# Fitting a minibinder to MraZ

An oily patch bordered by charges poses an awkward chemical problem. A binder has to cover the nonpolar surface while finding partners for the polar groups that it takes away from water. The site studied here, on the transcriptional regulator MraZ from the Parcubacteria group, was of this kind, with aromatic and aliphatic side chains lying among acidic and basic ones. Every structure and binding outcome below came from computational prediction, not from measurement.

Target sequence: MFIGEYQHNIDPKKRLALPSKFRKELGRRVVVTRGKDRCLQLFPHKTWLSISEEVKKLGHVESDQRYARFTFSGASEIEIDSIGRILIPEFLREFADLKNPIIITGVHDRVEIWNALSWSSYRKRLESEYA

Starting binder, 65 residues: MTEEEAIEAIVDRGAEFFARQVPDPAKTERFRRLLRERLQRDPEMSYTEMLFTSFGRLKDQAIAQ

The predicted pose of the binder on its target:
Amino acid sequence: MFIGEYQHNIDPKKRLALPSKFRKELGRRVVVTRGKDRCLQLFPHKTWLSISEEVKKLGHVESDQRYARFTFSGASEIEIDSIGRILIPEFLREFADLKNPIIITGVHDRVEIWNALSWSSYRKRLESEYA
Amino acid sequence: MTEEEAIEAIVDRGAEFFARQVPDPAKTERFRRLLRERLQRDPEMSYTEMLFTSFGRLKDQAIAQ
């Protein structure tokens, strides 16, 4: 289970260190893709396969394929390097407007990666809903 | 199809997916209630969106009881 919020920076070579607390559960192979509110979602490879197989069972009978296209067309399988960093594809860094500082948060079965301003705006909307 | 029927279709399918991972009828019933409540707040959420955005949290909540 992924929990917690961390602040990291993308280095000059565009690599992002992942929190050491997340690395064991993420494993070496991960999938990064688009998320709601202009974040990125980062899945352990096993979790990605499980969800993908469940979506595959829906086949062509699902009436709304928009979220599937949003998520699968942006998905990239990447590896975490020996010191715990990832290189997020450029088109995903652009989608999420990744600028330092970067917020990395655990969301149970996945990790989310946010521009700090986008994260702040998202939290403000959540607080408004629950206030 | 009514909004309520659409919600229940997603709840039924989600509960089947949950039960394959967590074969516990009581936890499955907790998961059903949690998912139904979540969908009532966002009735336009598709099953695919639920899987990618909400399933993990609802599963952990259902297990933690």

The binder faced MraZ mainly with its third helix, supported by its first. Each design was made from the best one so far, called the working design, and compared with it. All edits were to the binder.

## Arg57Leu

Arg57Leu lowered the predicted affinity and was dropped. In the binder's third helix, Arg57 had rested against target His108, and leucine did the same. The contacts therefore offered no explanation, although a purely oily side chain may have been a poor match for this polar neighbor.

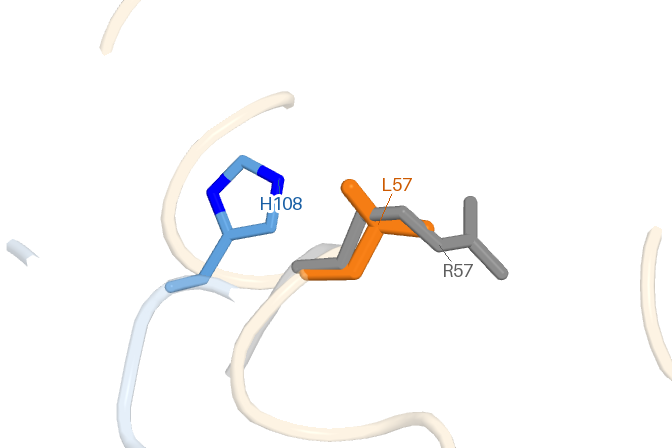
Arg57Leu beside target His108, with the old side chain in gray, the new one in orange and the target's residues in blue. Each close-up shows one of several predicted models, with close polar atoms joined by dashes; a bond that most other predictions lack is treated as absent in the text.

## Thr48Val and Leu51Glu

Combining Thr48Val with Leu51Glu brought a large predicted loss. In the third helix, binder Thr48 had touched target Val55 and Ala68, while binder Leu51 had lain against target Ile51 and Glu54. The edited binder could not be placed reliably. Valine preserves threonine's shape, whereas glutamate adds a charge, but this design alone could not separate their effects.

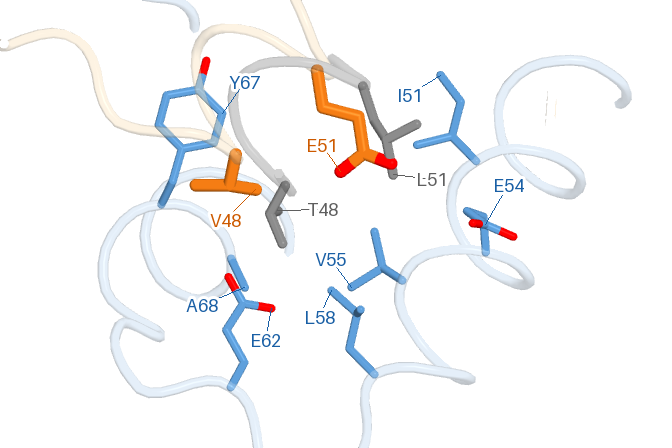
Thr48Val and Leu51Glu laid onto the earlier pose, near target Ile51, Glu54, Val55 and Ala68.

## Tyr47Met and Phe52Val

Tyr47Met together with Phe52Val was predicted to be harmful. Binder Tyr47, in the third helix, had hydrogen-bonded to target Glu54; methionine, lacking a hydroxyl, only touched target Leu58 and Glu62. Binder Phe52 had nestled among target Phe43, Trp48, Ile51, Tyr67, Thr71 and Phe72, and the smaller valine reached only Ile51 and Tyr67. The first helix's contacts also shifted, and binder Arg20 lost its salt bridge to target Glu54. Either edit could have contributed.

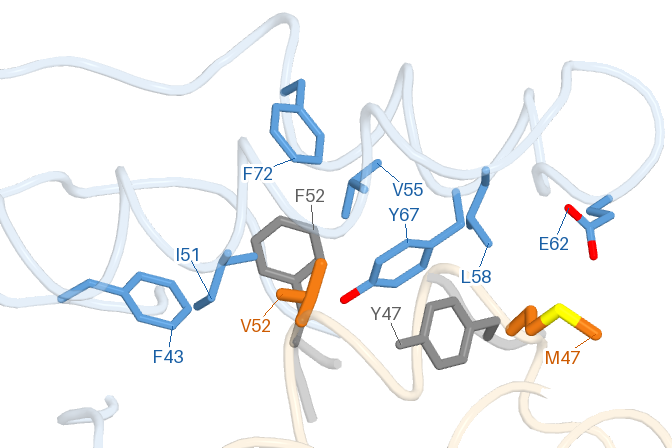
Tyr47Met and Phe52Val with target Phe43, Ile51, Leu58, Glu62, Tyr67 and Phe72.

## Thr48Val and Met50Phe

Thr48Val paired with Met50Phe was predicted to be harmless, but offered no clear gain and was not kept. Binder Val48 retained target Val55 and Ala68 and added Asp64 and Tyr67, with a backbone hydrogen bond to Asp64. Neither methionine nor phenylalanine at binder position 50 engaged the target consistently, and binder Asp60 lost touch with target Met1. Valine thus appeared to be tolerated.

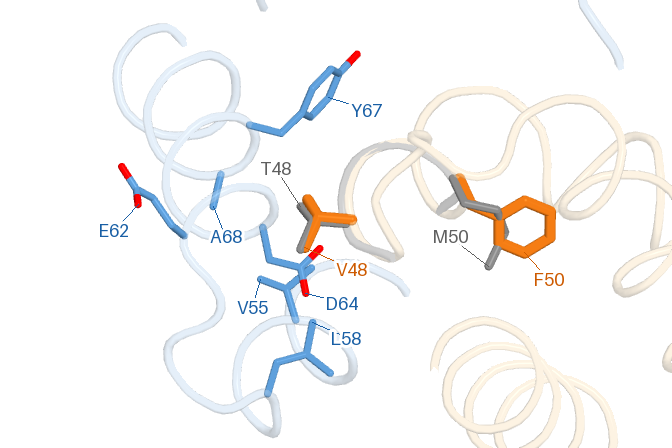
Thr48Val and Met50Phe with target Val55, Asp64, Tyr67 and Ala68.

## Leu51Glu

With Leu51Glu alone, predicted affinity was far lower, and no dependable binding arrangement emerged. Binder Leu51 had covered target Ile51 and Glu54. A carboxylate there would probably have had to shed water beside an oily residue while facing another negative charge. This edit was enough to account for the earlier loss alongside Thr48Val.

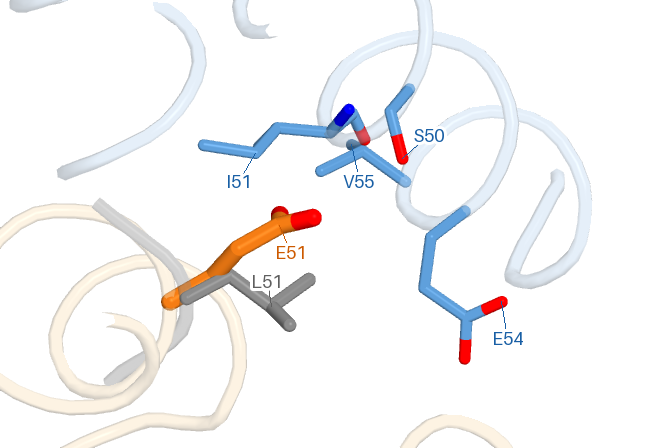
Leu51Glu laid onto the earlier pose, near target Ser50, Ile51, Glu54 and Val55.

## Phe52Ser

Phe52Ser produced a large predicted loss. The binder's phenylalanine had filled the target's largely aromatic pocket while its backbone hydrogen-bonded to target Arg110; with serine, the binder's position became uncertain. Such a small, polar side chain presumably left the pocket unfilled, as valine had partly done.

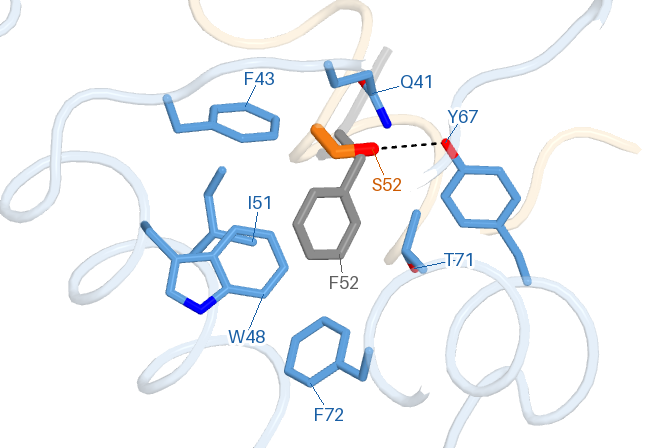
Phe52Ser with target Phe43, Trp48, Ile51, Tyr67, Thr71 and Phe72.

## Phe17Tyr

Phe17Tyr raised the predicted affinity and became the working design. In the binder's first helix, Phe17 had leaned against target Glu54. Tyrosine kept that contact and formed hydrogen bonds to the side chain and backbone of target Ser50. The likely benefit was a hydroxyl added within reach of polar partners, at no cost to the ring's packing.

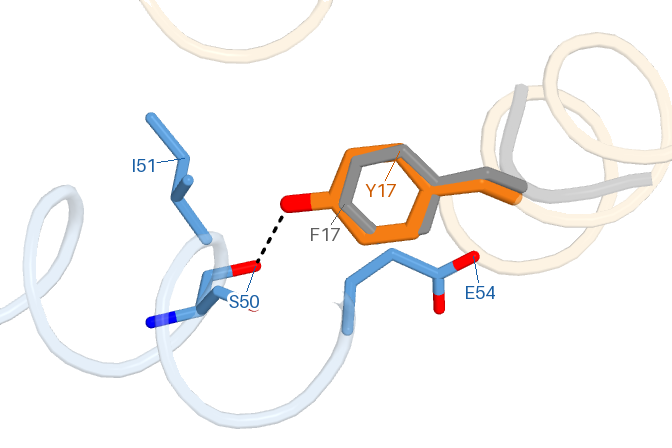
Phe17Tyr with target Ser50, Ile51 and Glu54.

## Arg20Trp and Glu49Asp

Predicted affinity was lower with Arg20Trp and Glu49Asp. Binder Arg20, in the first helix, had formed a salt bridge with target Glu54 despite the nearby positive charge of target Lys57. Tryptophan touched Lys57 but gave up the bridge. In the third helix, binder Asp49 preserved glutamate's salt bridge to target Lys36 and its contact with target Tyr67. The missing bridge was a plausible cause, though binder Thr48 also lost target Val55 and neither edit was isolated.

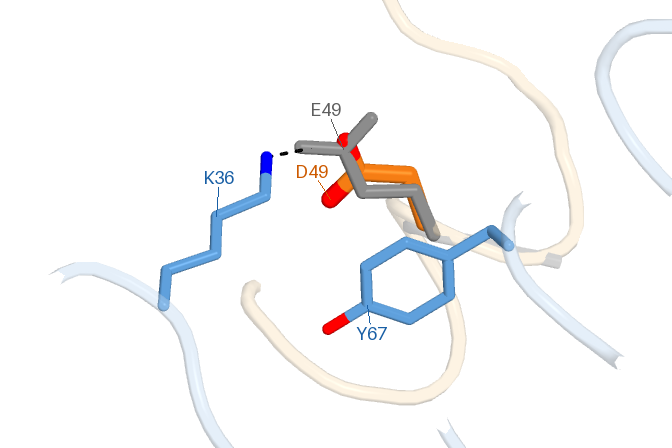
Glu49Asp with target Lys36 and Tyr67.

## Ser46Ile and Glu49Arg

Ser46Ile with Glu49Arg was predicted to be very harmful, leaving no credible model of the complex. In the working design, binder Ser46, in the loop before the third helix, had hydrogen-bonded to target Asp64, which isoleucine's side chain cannot do. Arginine at binder position 49 would have faced target Lys36 with a like charge. Either change might have been responsible.

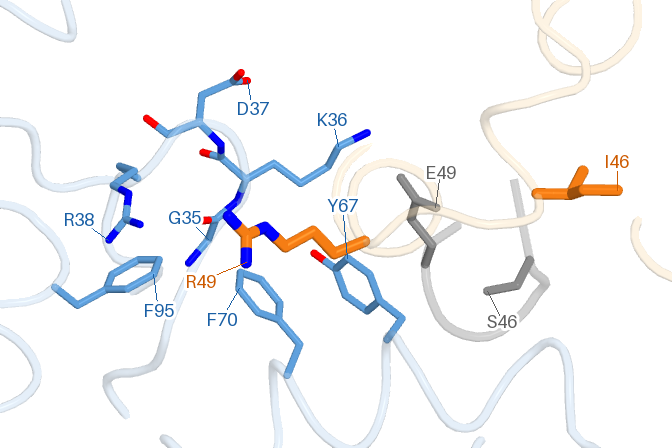
Ser46Ile and Glu49Arg laid onto the earlier pose, near target Lys36, Asp37, Arg38 and Tyr67.

## Leu51Phe and Phe52Tyr

Leu51Phe and Phe52Tyr together gave a large predicted loss. Both original binder residues had met target Ile51, with Phe52 also reaching the aromatic pocket, and the enlarged pair yielded no trustworthy placement. A ring at position 51 may have crowded the interface, or the new hydroxyl may have lacked room or a partner in the pocket.

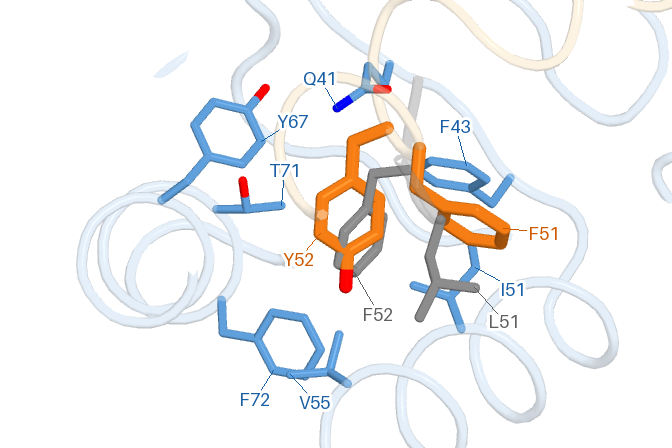
Leu51Phe and Phe52Tyr with target Phe43, Ile51, Val55, Tyr67 and Phe72.

## Thr48Asn and Leu51Asn

Predicted affinity fell sharply with Thr48Asn and Leu51Asn. In the working design, binder Thr48 had touched target Val55 and Ala68 and hydrogen-bonded to target Asp64, while binder Leu51 had covered target Ile51. The new binder could not be positioned with confidence. Amides were probably poor substitutes against this nonpolar surface, though the share of each edit remained unknown.

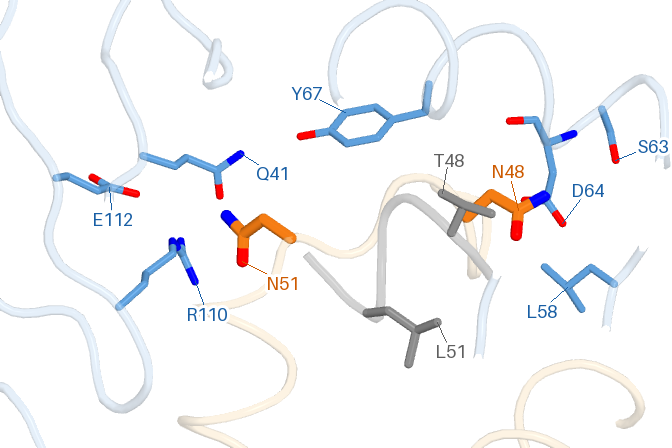
Thr48Asn and Leu51Asn laid onto the earlier pose, near target Leu58, Ser63, Asp64 and Tyr67.

## Tyr17Asn and Arg57Tyr

The pairing of Tyr17Asn and Arg57Tyr was a predicted loss. Binder Asn17 still touched target Glu54 but made no hydrogen bonds to target Ser50, perhaps being too short. Binder Tyr57 met target His108, as arginine had. Elsewhere, binder Tyr47 lost its hold on target Glu54 and binder Leu51 left target Ile51, so the disturbance extended beyond the edited positions.

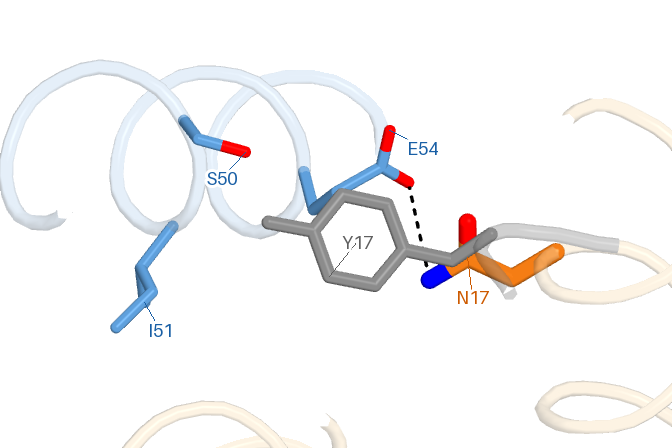
Tyr17Asn with target Ser50, Ile51 and Glu54.

## Arg20Asn and Gly56Ser

With Arg20Asn and Gly56Ser, predicted affinity was much lower. Binder Asn20 gave up the salt bridge to target Glu54 and found no lasting contact. In the third helix, binder Gly56 had only grazed target His108 and Asp109; serine touched Asp109 and made a backbone hydrogen bond with His108. Binder Asp60 also lost target Met1. Suspicion again fell on the salt bridge, but serine could not be cleared.

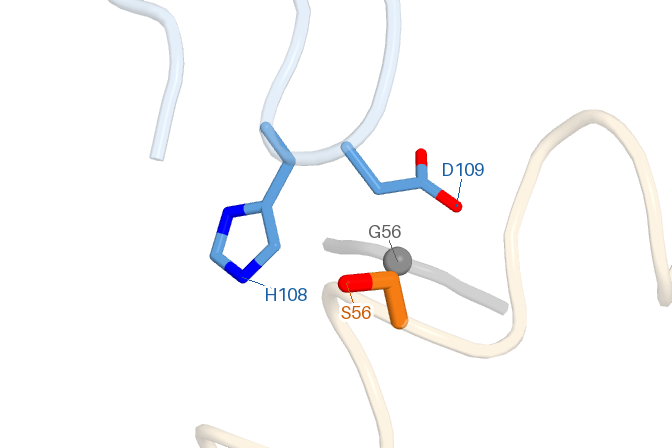
Gly56Ser with target His108 and Asp109.

## Tyr47Lys and Glu49Asp

Tyr47Lys combined with Glu49Asp was predicted to be strongly harmful, and the binding arrangement was left unresolved. Binder Tyr47 had spanned target Glu54 and Leu58, and binder Glu49 had paired with target Lys36. Because aspartate had preserved that pairing before, lysine was the likelier cause. It could in principle attract Glu54, but offered no flat ring to cover Leu58.

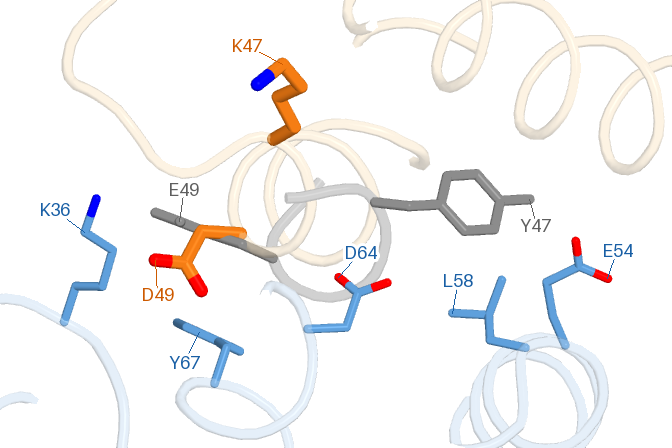
Tyr47Lys and Glu49Asp laid onto the earlier pose, near target Lys36, Glu54, Leu58 and Tyr67.

## Ser46Gly and Gly56Tyr

Ser46Gly and Gly56Tyr led to lower predicted affinity. Binder Gly46 only brushed target Asp64, without serine's hydrogen bond, and may have loosened the loop. Binder Tyr56 reached target Thr47, Ile51 and Asp109, well beyond glycine's range, while binder Asp60 lost target Met1. The new packing either failed to offset these losses or carried a cost of its own.

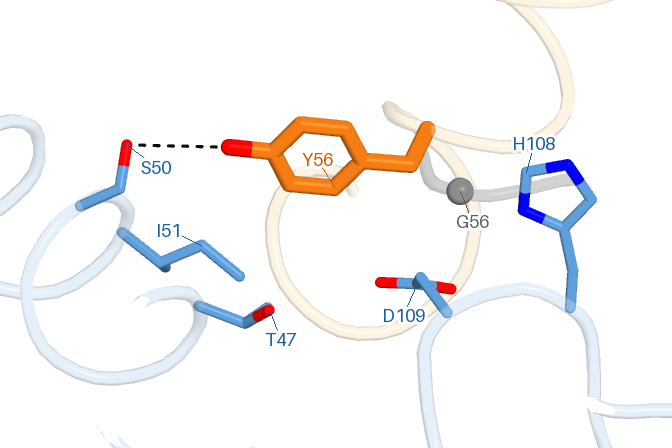
Gly56Tyr with target Thr47, Ile51, His108 and Asp109.

## Thr48Val and Arg57Glu

Thr48Val with Arg57Glu gave a predicted gain, and both edits joined the working design. Binder Val48 gave up threonine's side-chain hydrogen bond to target Asp64, kept the backbone one and added contact with target Tyr67. Binder Ser46 gained target Ser63. Binder Glu57 touched target His108 just as arginine had, although an acid may suit a histidine better. Valine's earlier neutral result hinted that glutamate mattered, but neither edit was tested alone.

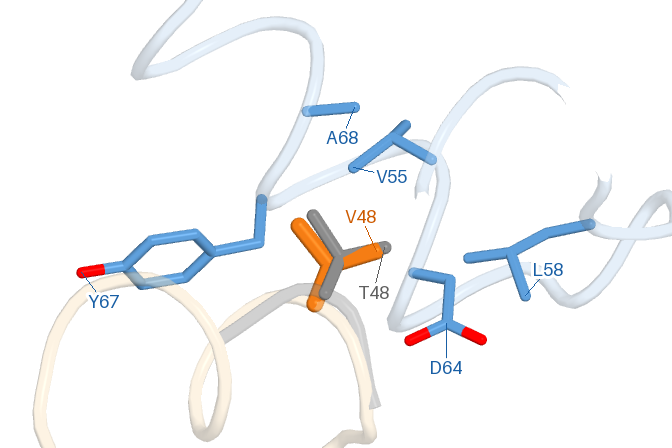
Thr48Val with target Val55, Asp64, Tyr67 and Ala68.

## Tyr47His

Tyr47His was predicted to be harmful. The binder's histidine retained contact with target Leu58 and the backbone hydrogen bond to target Asp64, but lost target Glu54. Binder Tyr17 also lost its bond to the backbone of target Ser50, Leu51 its contact with target Ile51, and Phe52 a backbone bond to target Gln41. Tyrosine's longer reach to Glu54 may have steadied the wider interface.

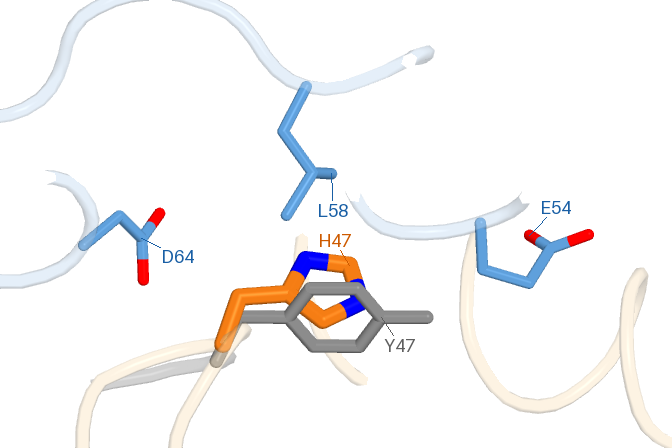
Tyr47His with target Glu54, Leu58 and Asp64.

## Tyr17Arg

Predicted affinity was lower with Tyr17Arg. The binder's arginine reproduced tyrosine's hydrogen bonds to target Ser50 and its contact with target Glu54, so the contacts did not explain the loss. A rigid ring may simply have cost less to hold in place than a long, flexible, charged side chain.

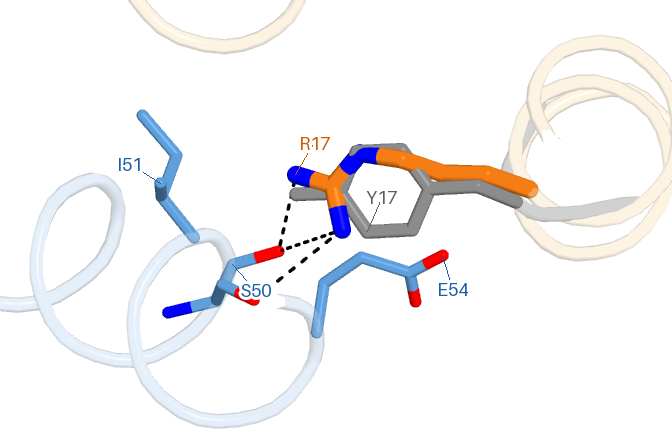
Tyr17Arg with target Ser50, Ile51 and Glu54.

## The final design

The best design carried Phe17Tyr, Thr48Val and Arg57Glu. Its predicted affinity was higher than that of the starting binder, and its interface was modelled with confidence.

Final binder: MTEEEAIEAIVDRGAEYFARQVPDPAKTERFRRLLRERLQRDPEMSYVEMLFTSFGELKDQAIAQ

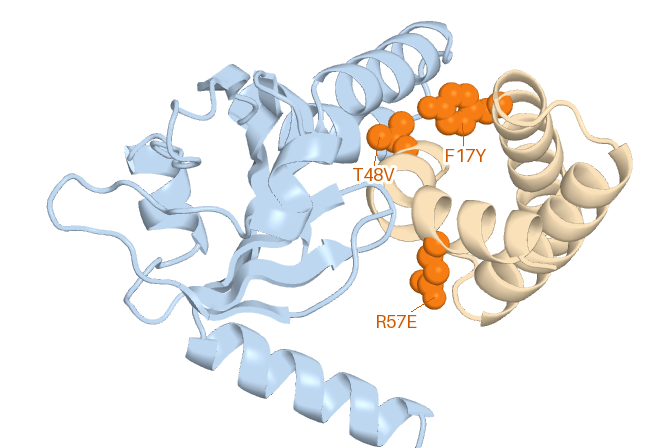
The whole final complex, with the target in pale blue, the binder in pale orange and the side chains that differ from the start as orange spheres.

## What MraZ wants from a binder

The predictions favored a closely fitted nonpolar center on the binder's third helix: Phe52 in the target's aromatic pocket and Leu51 against target Ile51. Serine at 52 and glutamate at 51 each caused a large predicted loss, and enlarging both residues together did too. Binder position 48 accepted a small branched side chain, threonine or valine.

Around that center, the predictions favored rings carrying a hydroxyl, with binder Tyr17 reaching target Ser50 and binder Tyr47 reaching target Glu54. No alternative tried at either position did as well.

The evidence at the rim was less direct, because it came mostly from paired edits. It supported keeping binder Arg20 opposite target Glu54, Glu49 opposite target Lys36, Ser46 beside target Asp64, and glycine at 56. Near target His108, the best design carried glutamate at binder position 57, where leucine was a predicted loss. Overall, the predictions argued against putting polar groups into the oily center, and against trading the rim's salt bridges and hydrogen bonds for extra bulk.